# Fitting a minibinder to a DUF4406 protein from Aeromonas

This site on an Aeromonas DUF4406 domain-containing protein mixes aromatic rings with charged side chains and exposed backbone. A binder has to cover nonpolar surface while making up for the water it strips from polar groups.

Target sequence: MTVKPKELNEQWLIDLTGVKVYIAGPMTGLPMLNRPAFFAAEAYLQAQGAVVMNRAILPDGFSHDAYMRIAIPMMMECEAVAFLPGWQQSKGARQEFTRAHAYGLELLQLEVEEVVGELWVKRHLPLVV

Starting minibinder, 66 residues: MVIYDVEFKFESDEEIEEFLEEVIEAISFAGDPEASLQATIEDKTLRLRLSRRRPFRERRILGLVR

In silico complex, binder last:
């Protein structure tokens, strides 16, 4: 099995120990509102030592605008935002991206894979170019 | 300075305009005089190239102590 893991630890590797991290990603229109992916991300980030803010704990049944009025303050208490795959196509996640970028939060991309029907986060990478 | 290059796909030009207005407003409100924005639109795909000052905590976050 050929893998290239050692270069993942260069200056772009982000140590999340003690970092407050907000999870962003698509929810509307997905099975179970994509909560399995959000909780998989939470577990991964906690294992990395982060303090996790997870909007997926919010109950169903409110409007998009109501969720955004709650979620933006949740995010603004954090130091970084970790984006689940597909976030670019989510109106809510795009709004979170816009605010997080403008206010200088660290932006991370989560890479996810599915193994035997279960979702796992593989790694977190800086969203920088 | 950090640069973000992100692609967004929309179903209508109206959605693109709405989102782009939101981005411009947020950047303006945050008040970073060094922030920049470049937008390219092709066939309902928006490509944003954004720049800003590197986050204050980047060096602490980049450090692997072990």
């Amino acid at each position: 099995m050929t893998v290239k893991p050692k270069e993942l630890n260069e200056q772009w590797l982000i140590d999340l120990t003690g970092v407050k991290v907000y999870i962003a990603g698509p929810m509307t229109g997905l099975p179970m509102l994509n909560r399995p992916a959000f909780f998989a991300a939470e577990a991964y980030l906690q294992a990395q030592g982060a303090v996790v803010m997870n909007r997926a704990i919010l109950p169903d049944g409110f409007s998009h605008d109501a969720y955004m009025r709650i979620a933006i303050p949740m995010m603004m208490e954090c130091e970084a935002v970790a984006f689940l795959p597909g976030w670019q196509q989510s109106k809510g996640a795009r709004q979170e991206f816009t605010r997080a970028h403008a206010y200088g939060l660290e932006l991370l991309q989560l890479e996810v894979e599915e193994v035997v029907g279960e979702l796992w986060v593989k790694r977190h990478l800086p969203l920088v170019v | 300075m950090v640069i973000y290059d992100v692609e967004f796909k929309f179903e209508s030009d109206e959605e693109i305009e709405e989102f782009l207005e939101e981005v411009i407003e947020a950047i303006s409100f945050a008040g970073d005089p060094e922030a920049s924005l470049q937008a390219t639109i092709e066939d309902k795909t928006l490509r944003l190239r954004l720049s800003r000052r590197r986050p204050f905590r980047e060096r602490r976050i980049l450090g692997l102590v072990r």

Nothing was measured in a laboratory, so all structures and effects on binding are computed predictions. Each mutant is compared with its parent, the best design up to that point.

## 1. R52K

Is the binder with R52K weaker or stronger? Weaker, by prediction. On the binder's third strand, Arg52 hydrogen-bonds to the backbone of target His101, Gly104 and Leu105. Lysine keeps the charge but lacks arginine's broad, flat array of hydrogen-bond donors. That may matter, although the mutant cannot be placed reliably enough to check.

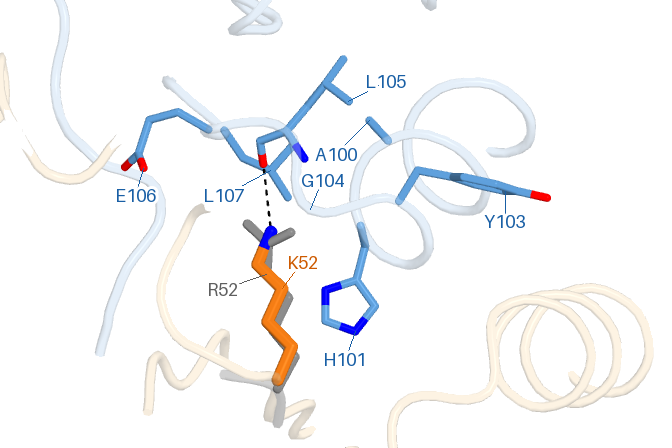
R52K near target His101, Gly104 and Leu105, with the old side chain gray, the new one orange and target residues blue. Only one of the repeated predictions is pictured each time, with dashes for its possible hydrogen bonds; the discussion ignores those that don't recur across predictions.

## 2. F8E

Would the binder bind better or worse after F8E? Worse, the prediction says. Phe8, on the binder's first strand, nestles among target Trp87, Gln88, Arg94 and Phe97. Glutamate trades this packing for a salt bridge to Arg94, apparently a poor exchange. The binder also shifts, breaking the backbone hydrogen bond between its Ile3 and target Val129.

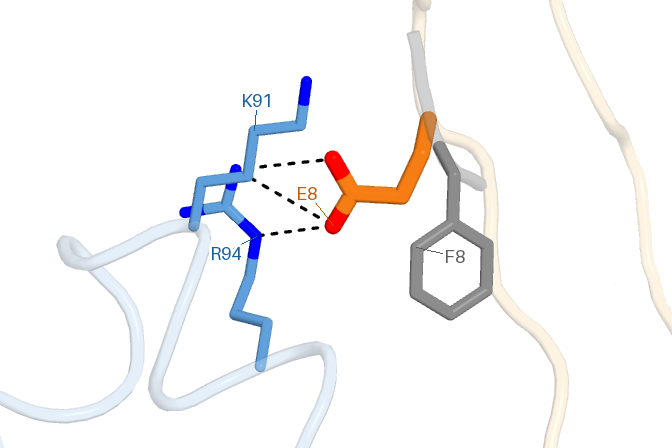
F8E near target Lys91 and Arg94, with the old binder laid onto the new pose.

## 3. Y4V/R52G

Should I prioritize Y4V/R52G when choosing binders to make? There is no particular reason to, as predicted binding is about unchanged, and the parent stays. On the binder's first strand, Tyr4 touches target His101, Leu107, Leu127 and Val128, whereas valine meets Phe97. Glycine gives up binder Arg52's contacts, and binder Arg57 loses its salt bridge to target Glu79. The tie could conceal opposing effects.

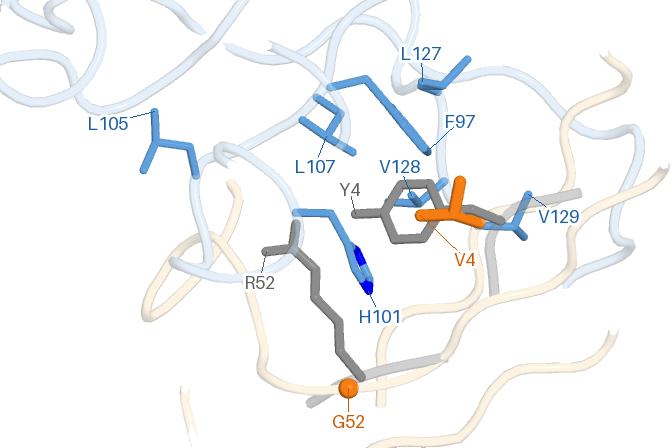
Y4V/R52G near target Phe97, His101 and Leu107.

## 4. P55N/F56Y

Does P55N/F56Y strengthen, weaken or preserve binding? It strengthens it, by the computed estimate, and becomes the parent. In a binder loop, Pro55 only grazes the target, while Asn55 hydrogen-bonds to the backbone of target Gly104. Neither ring at position 56 makes steady contact. The pose shifts, and binder Arg57 leaves target Glu79 for the Gly104 backbone, while binder Ile3 loses its bond to target Val129. Neither replacement can be credited alone.

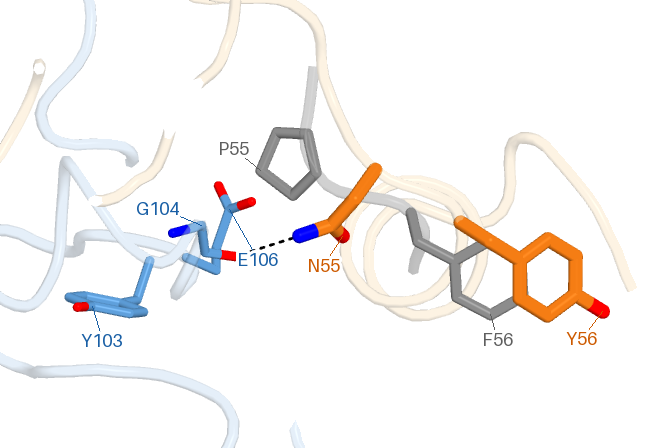
P55N/F56Y near target Tyr103, Gly104 and Glu106.

## 5. Y4V

Is this parent weaker or stronger with Y4V? Much stronger, in the model, and the replacement is carried forward. Valine again exchanges tyrosine's contacts for target Phe97. Binder Ile3 regains its backbone bond to target Val129 and also rests against it, though binder Arg52 loses its bond to target Leu105. The smaller, strand-favoring side chain probably lets the strand settle against the target's tail. In mutant 3, R52G may have masked this benefit, although the parent also differs.

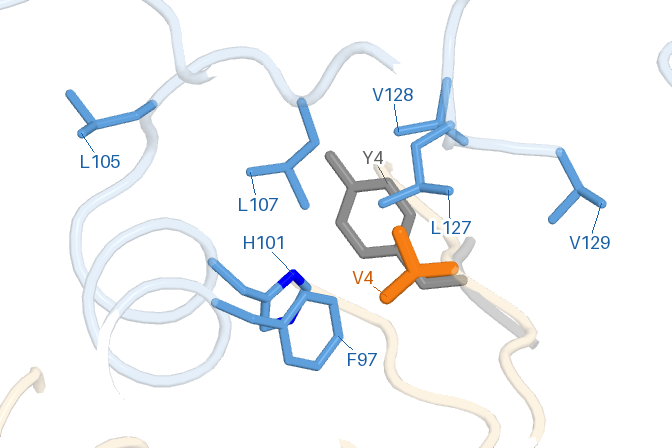
Y4V near target Phe97, His101 and Val129.

## 6. V2S

Would the binder bind better or worse after V2S? Far worse, by prediction. Val2, early in the binder's first strand, lies against target Val128, which serine hardly reaches. Binder Ile3 stops packing against target Val129, and the salt bridge from binder Glu18 to target Lys91 disappears. Nonpolar contact seems to hold this strand end down.

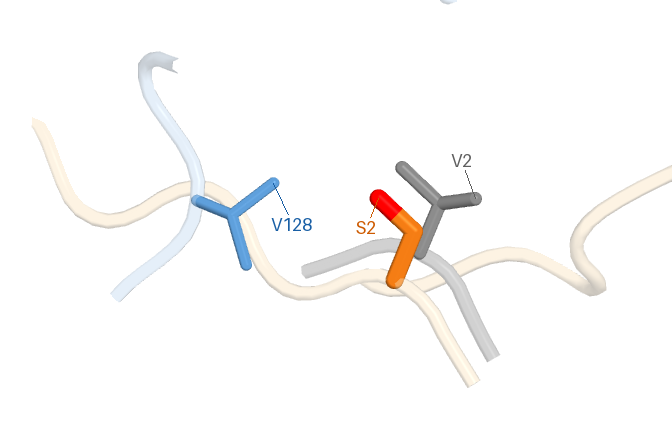
V2S beside target Val128.

## 7. D5Y

Does D5Y deserve priority? No, predicted binding falls. Binder Asp5, on the first strand, only brushes target Val129, while tyrosine leans on it. However, the pose shifts, binder Ile3 loses its own packing there, and binder Glu18 parts from target Lys91. The new contact may displace more useful ones.

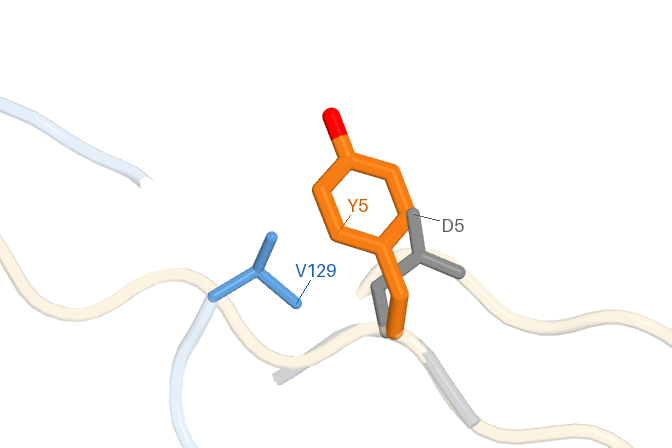
D5Y beside target Val129.

## 8. V2S/F29E

What is the best estimate for V2S/F29E? Modelled binding weakens. Serine again loosens contact with target Val128. On the binder's first helix, Glu29 keeps phenylalanine's packing against target Tyr103, adds a hydrogen bond to it, and forms a salt bridge with target Arg99 in a shifted pose. The loss is milder than with V2S alone, suggesting partial compensation.

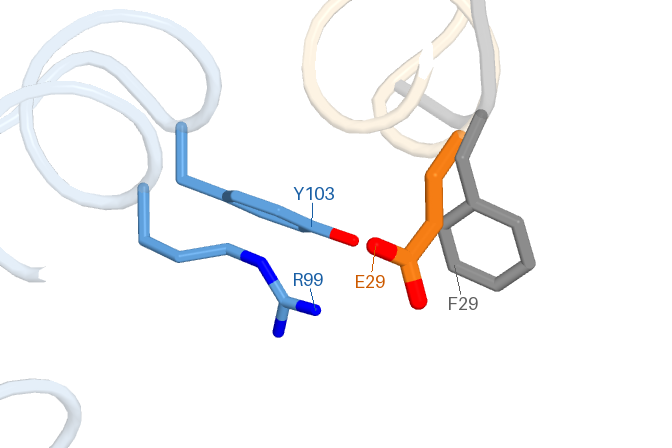
F29E near target Arg99 and Tyr103.

## 9. V4R

Weaker or stronger with V4R? Weaker, as computed. Binder Arg4 leaves target Phe97 to reach His101, Leu107 and the Leu127 backbone, much as tyrosine does. Binder Ile3 loses both its bond and its packing with target Val129, supporting the idea that bulk at position 4 unseats the strand.

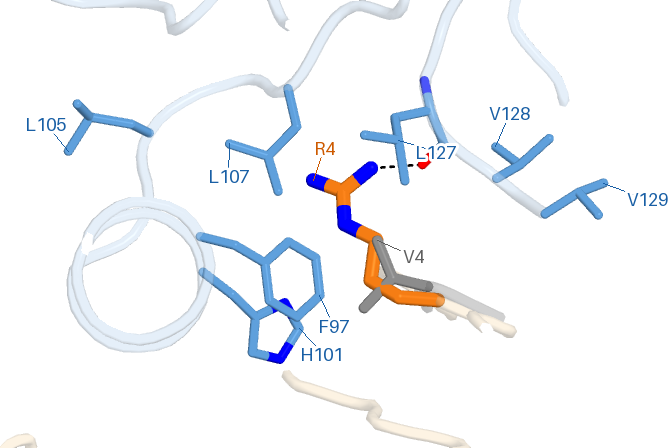
V4R near target Phe97, His101, Leu107 and Leu127.

## 10. V23E

Would the binder bind better or worse after V23E? Worse, it appears from the model. Val23, on the binder's first helix, rests on target Thr98. Glutamate hydrogen-bonds to target Gln95 and Thr98 and pairs with Arg99, but the binder moves, separating its Ile3 from target Val129 and its Val6 from target Trp87. The polar gains seem not to repay the strand's losses.

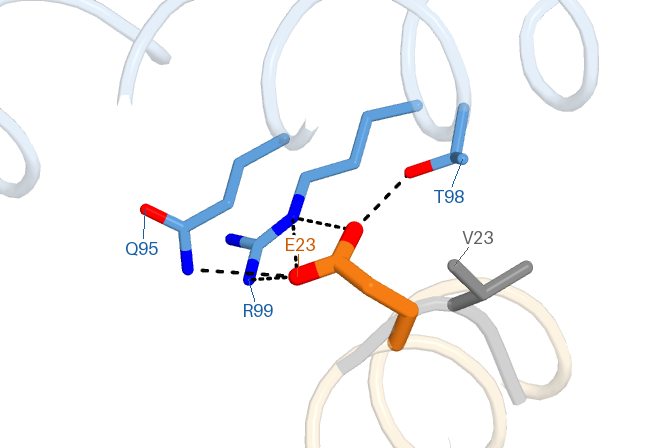
V23E near target Gln95, Thr98 and Arg99, with the old binder laid onto the new pose.

## 11. F8Y

Should I prioritize F8Y? No, binding is expected to fall sharply. Binder Tyr8 still touches target Trp87, Gln88 and Arg94 but loses Phe97. As the pose shifts, binder Ile3 and Val6 release target Val129 and Trp87, respectively. Together with F8E, this suggests a pocket that accommodates added polar groups poorly.

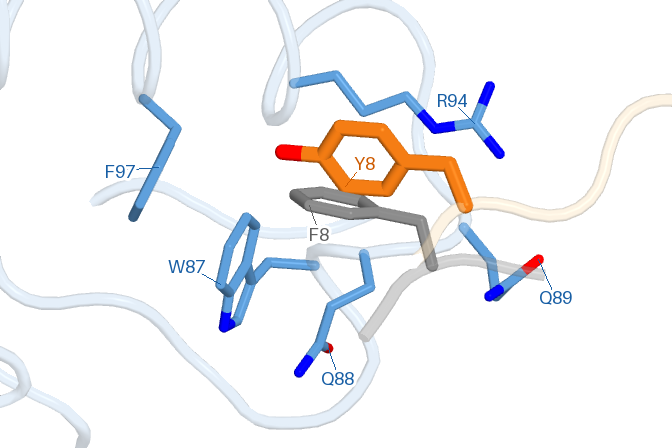
F8Y among target Trp87, Gln88, Arg94 and Phe97.

## 12. R52H

Does R52H strengthen, weaken or preserve binding? It weakens it greatly, by this prediction. Binder His52 keeps arginine's packing against target His101 and Gly104, adds Leu107, and bonds to the backbone of Leu105 instead of His101. These contacts do not readily explain so large a loss, though arginine's reach and hydrogen-bond geometry may matter.

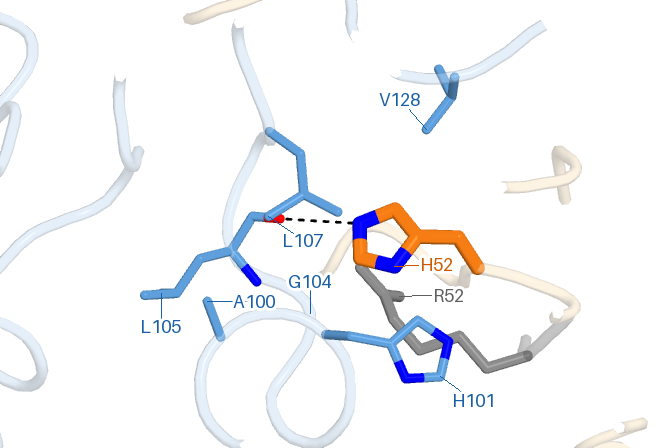
R52H near target His101, Gly104, Leu105 and Leu107.

## 13. I61M

Is the binder with I61M weaker or stronger? Neither, by prediction, so the parent stays. In a binder loop, Ile61 skims target Ile14, Asp15 and Glu106. Methionine lies against target Glu79 in a shifted pose, while binder Glu18 loses its bridge to target Lys91. Gain and loss may roughly cancel.

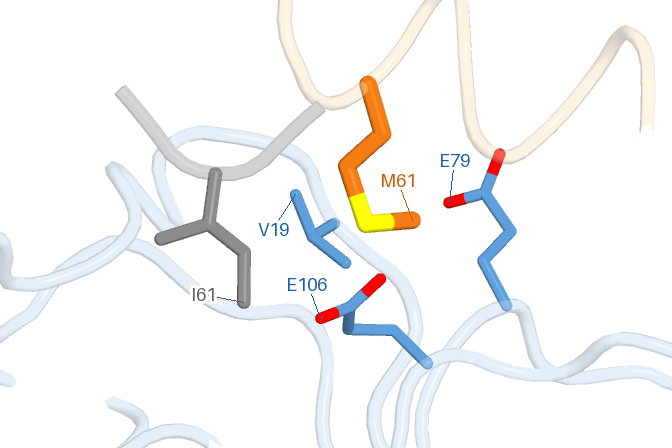
I61M near target Val19, Glu79 and Glu106, with the old binder laid onto the new pose.

## 14. V2S/F19Y

Would the binder do better or worse with V2S/F19Y? Worse, the model predicts. On the binder's first helix, Tyr19 retains phenylalanine's packing against target Arg94 and adds hydrogen bonds to that residue's backbone and to target Thr98. Binder Ser2 again scarcely meets target Val128. The drop is smaller than for V2S alone, so tyrosine may offset some of it.

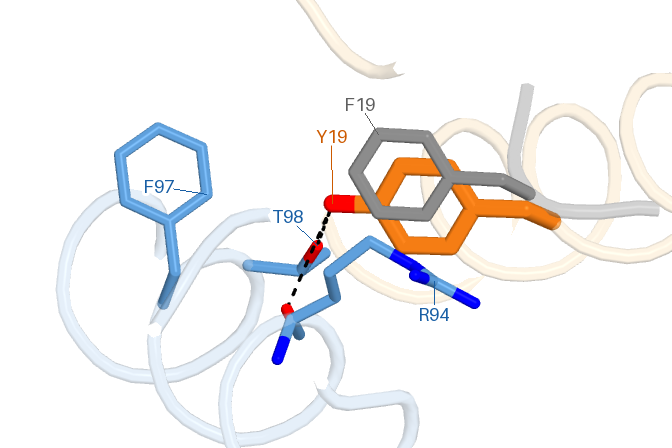
F19Y near target Arg94, Phe97 and Thr98.

## 15. R54P/N55G

Is R54P/N55G worth prioritizing? No, computed binding falls. Proline removes the salt bridge from binder Arg54 to target Glu106. Binder Asn55 only grazes target Tyr103 in this parent, and glycine is similarly peripheral beside target Gly104. The pose shifts, and either the lost charge pair or altered loop flexibility could contribute.

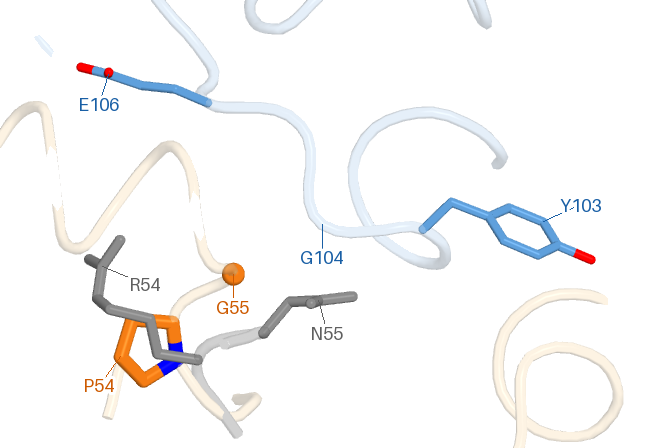
R54P/N55G near target Tyr103, Gly104 and Glu106.

## 16. L62I/L64I

Does L62I/L64I strengthen, weaken or preserve binding? It weakens it, by the model's estimate. In the binder's last loop, position 62 loses its faint contact with target Leu13 and Ile14, while position 64 moves from skimming target Glu10, Gln11 and Leu13 to skimming Asp15. Binder Glu58 also leaves target Gly104. Such small changes offer no clear explanation.

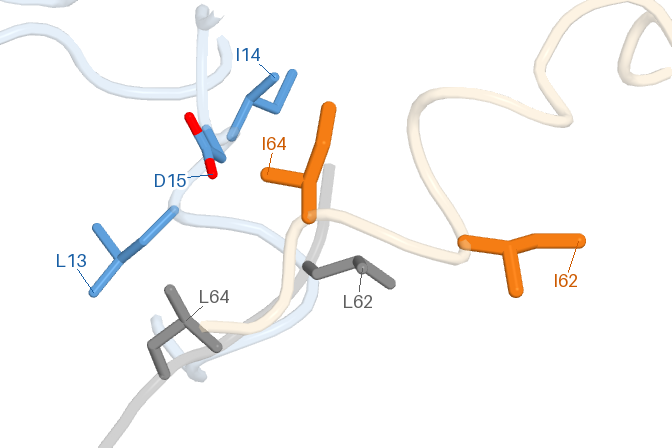
L62I/L64I near target Leu13, Ile14 and Asp15, with the old binder laid onto the new pose.

## 17. F10W/L50F

Weaker or stronger with F10W/L50F? Far weaker, by prediction. Binder Phe10, in a loop, lies against target Arg94, and binder Leu50, on the third strand, meets target Phe97 and His101. Both replacements add bulk and might crowd the interface, but no dependable pose emerges, and neither can be blamed alone.

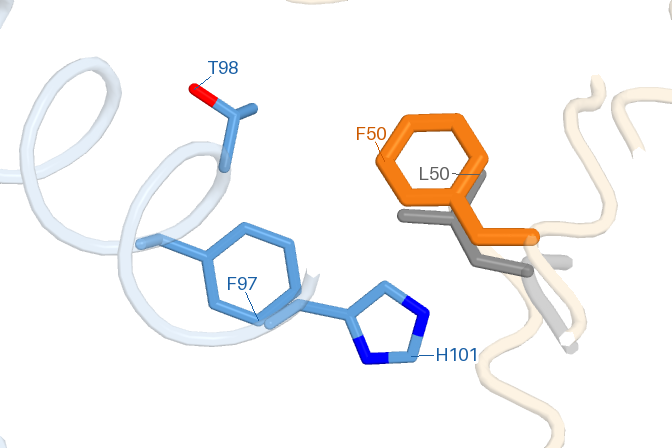
L50F near target Phe97, Thr98 and His101.

## What does this target want from a binder?

The best design is mutant 5, which carries Y4V/P55N/F56Y. It is predicted to bind far better than the start, with a confidently modelled interface.

Final sequence: MVIVDVEFKFESDEEIEEFLEEVIEAISFAGDPEASLQATIEDKTLRLRLSRRRNYRERRILGLVR

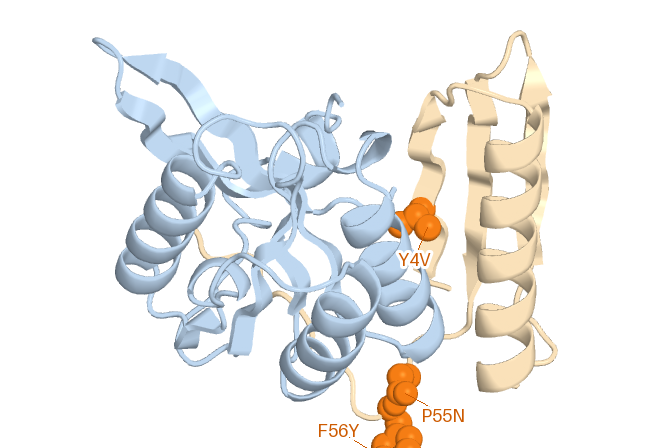
The final complex, with the target pale blue, the binder pale orange and side chains that differ from the start as orange spheres.

The predictions favor a closely seated, nonpolar first strand. Binder Val2 covers target Val128, binder Ile3 pairs its backbone with target Val129, and a small binder Val4 meets target Phe97. The binder's Val6 and Phe8 cover target Trp87 and Phe97, with phenylalanine preferred at position 8.

Elsewhere on the binder, they favor arginine at 52 for the target's His101 backbone, valine over glutamate at 23, and the Asn55/Tyr56 pair. Keeping binder Phe10, Leu50 and Arg54 also looks prudent, although each is replaced only as part of a pair.

They argue against long side chains at binder position 4, tyrosine at 5, and polar groups at 2 or 8. Above all, they disfavor new contacts gained at the cost of the first strand's fit.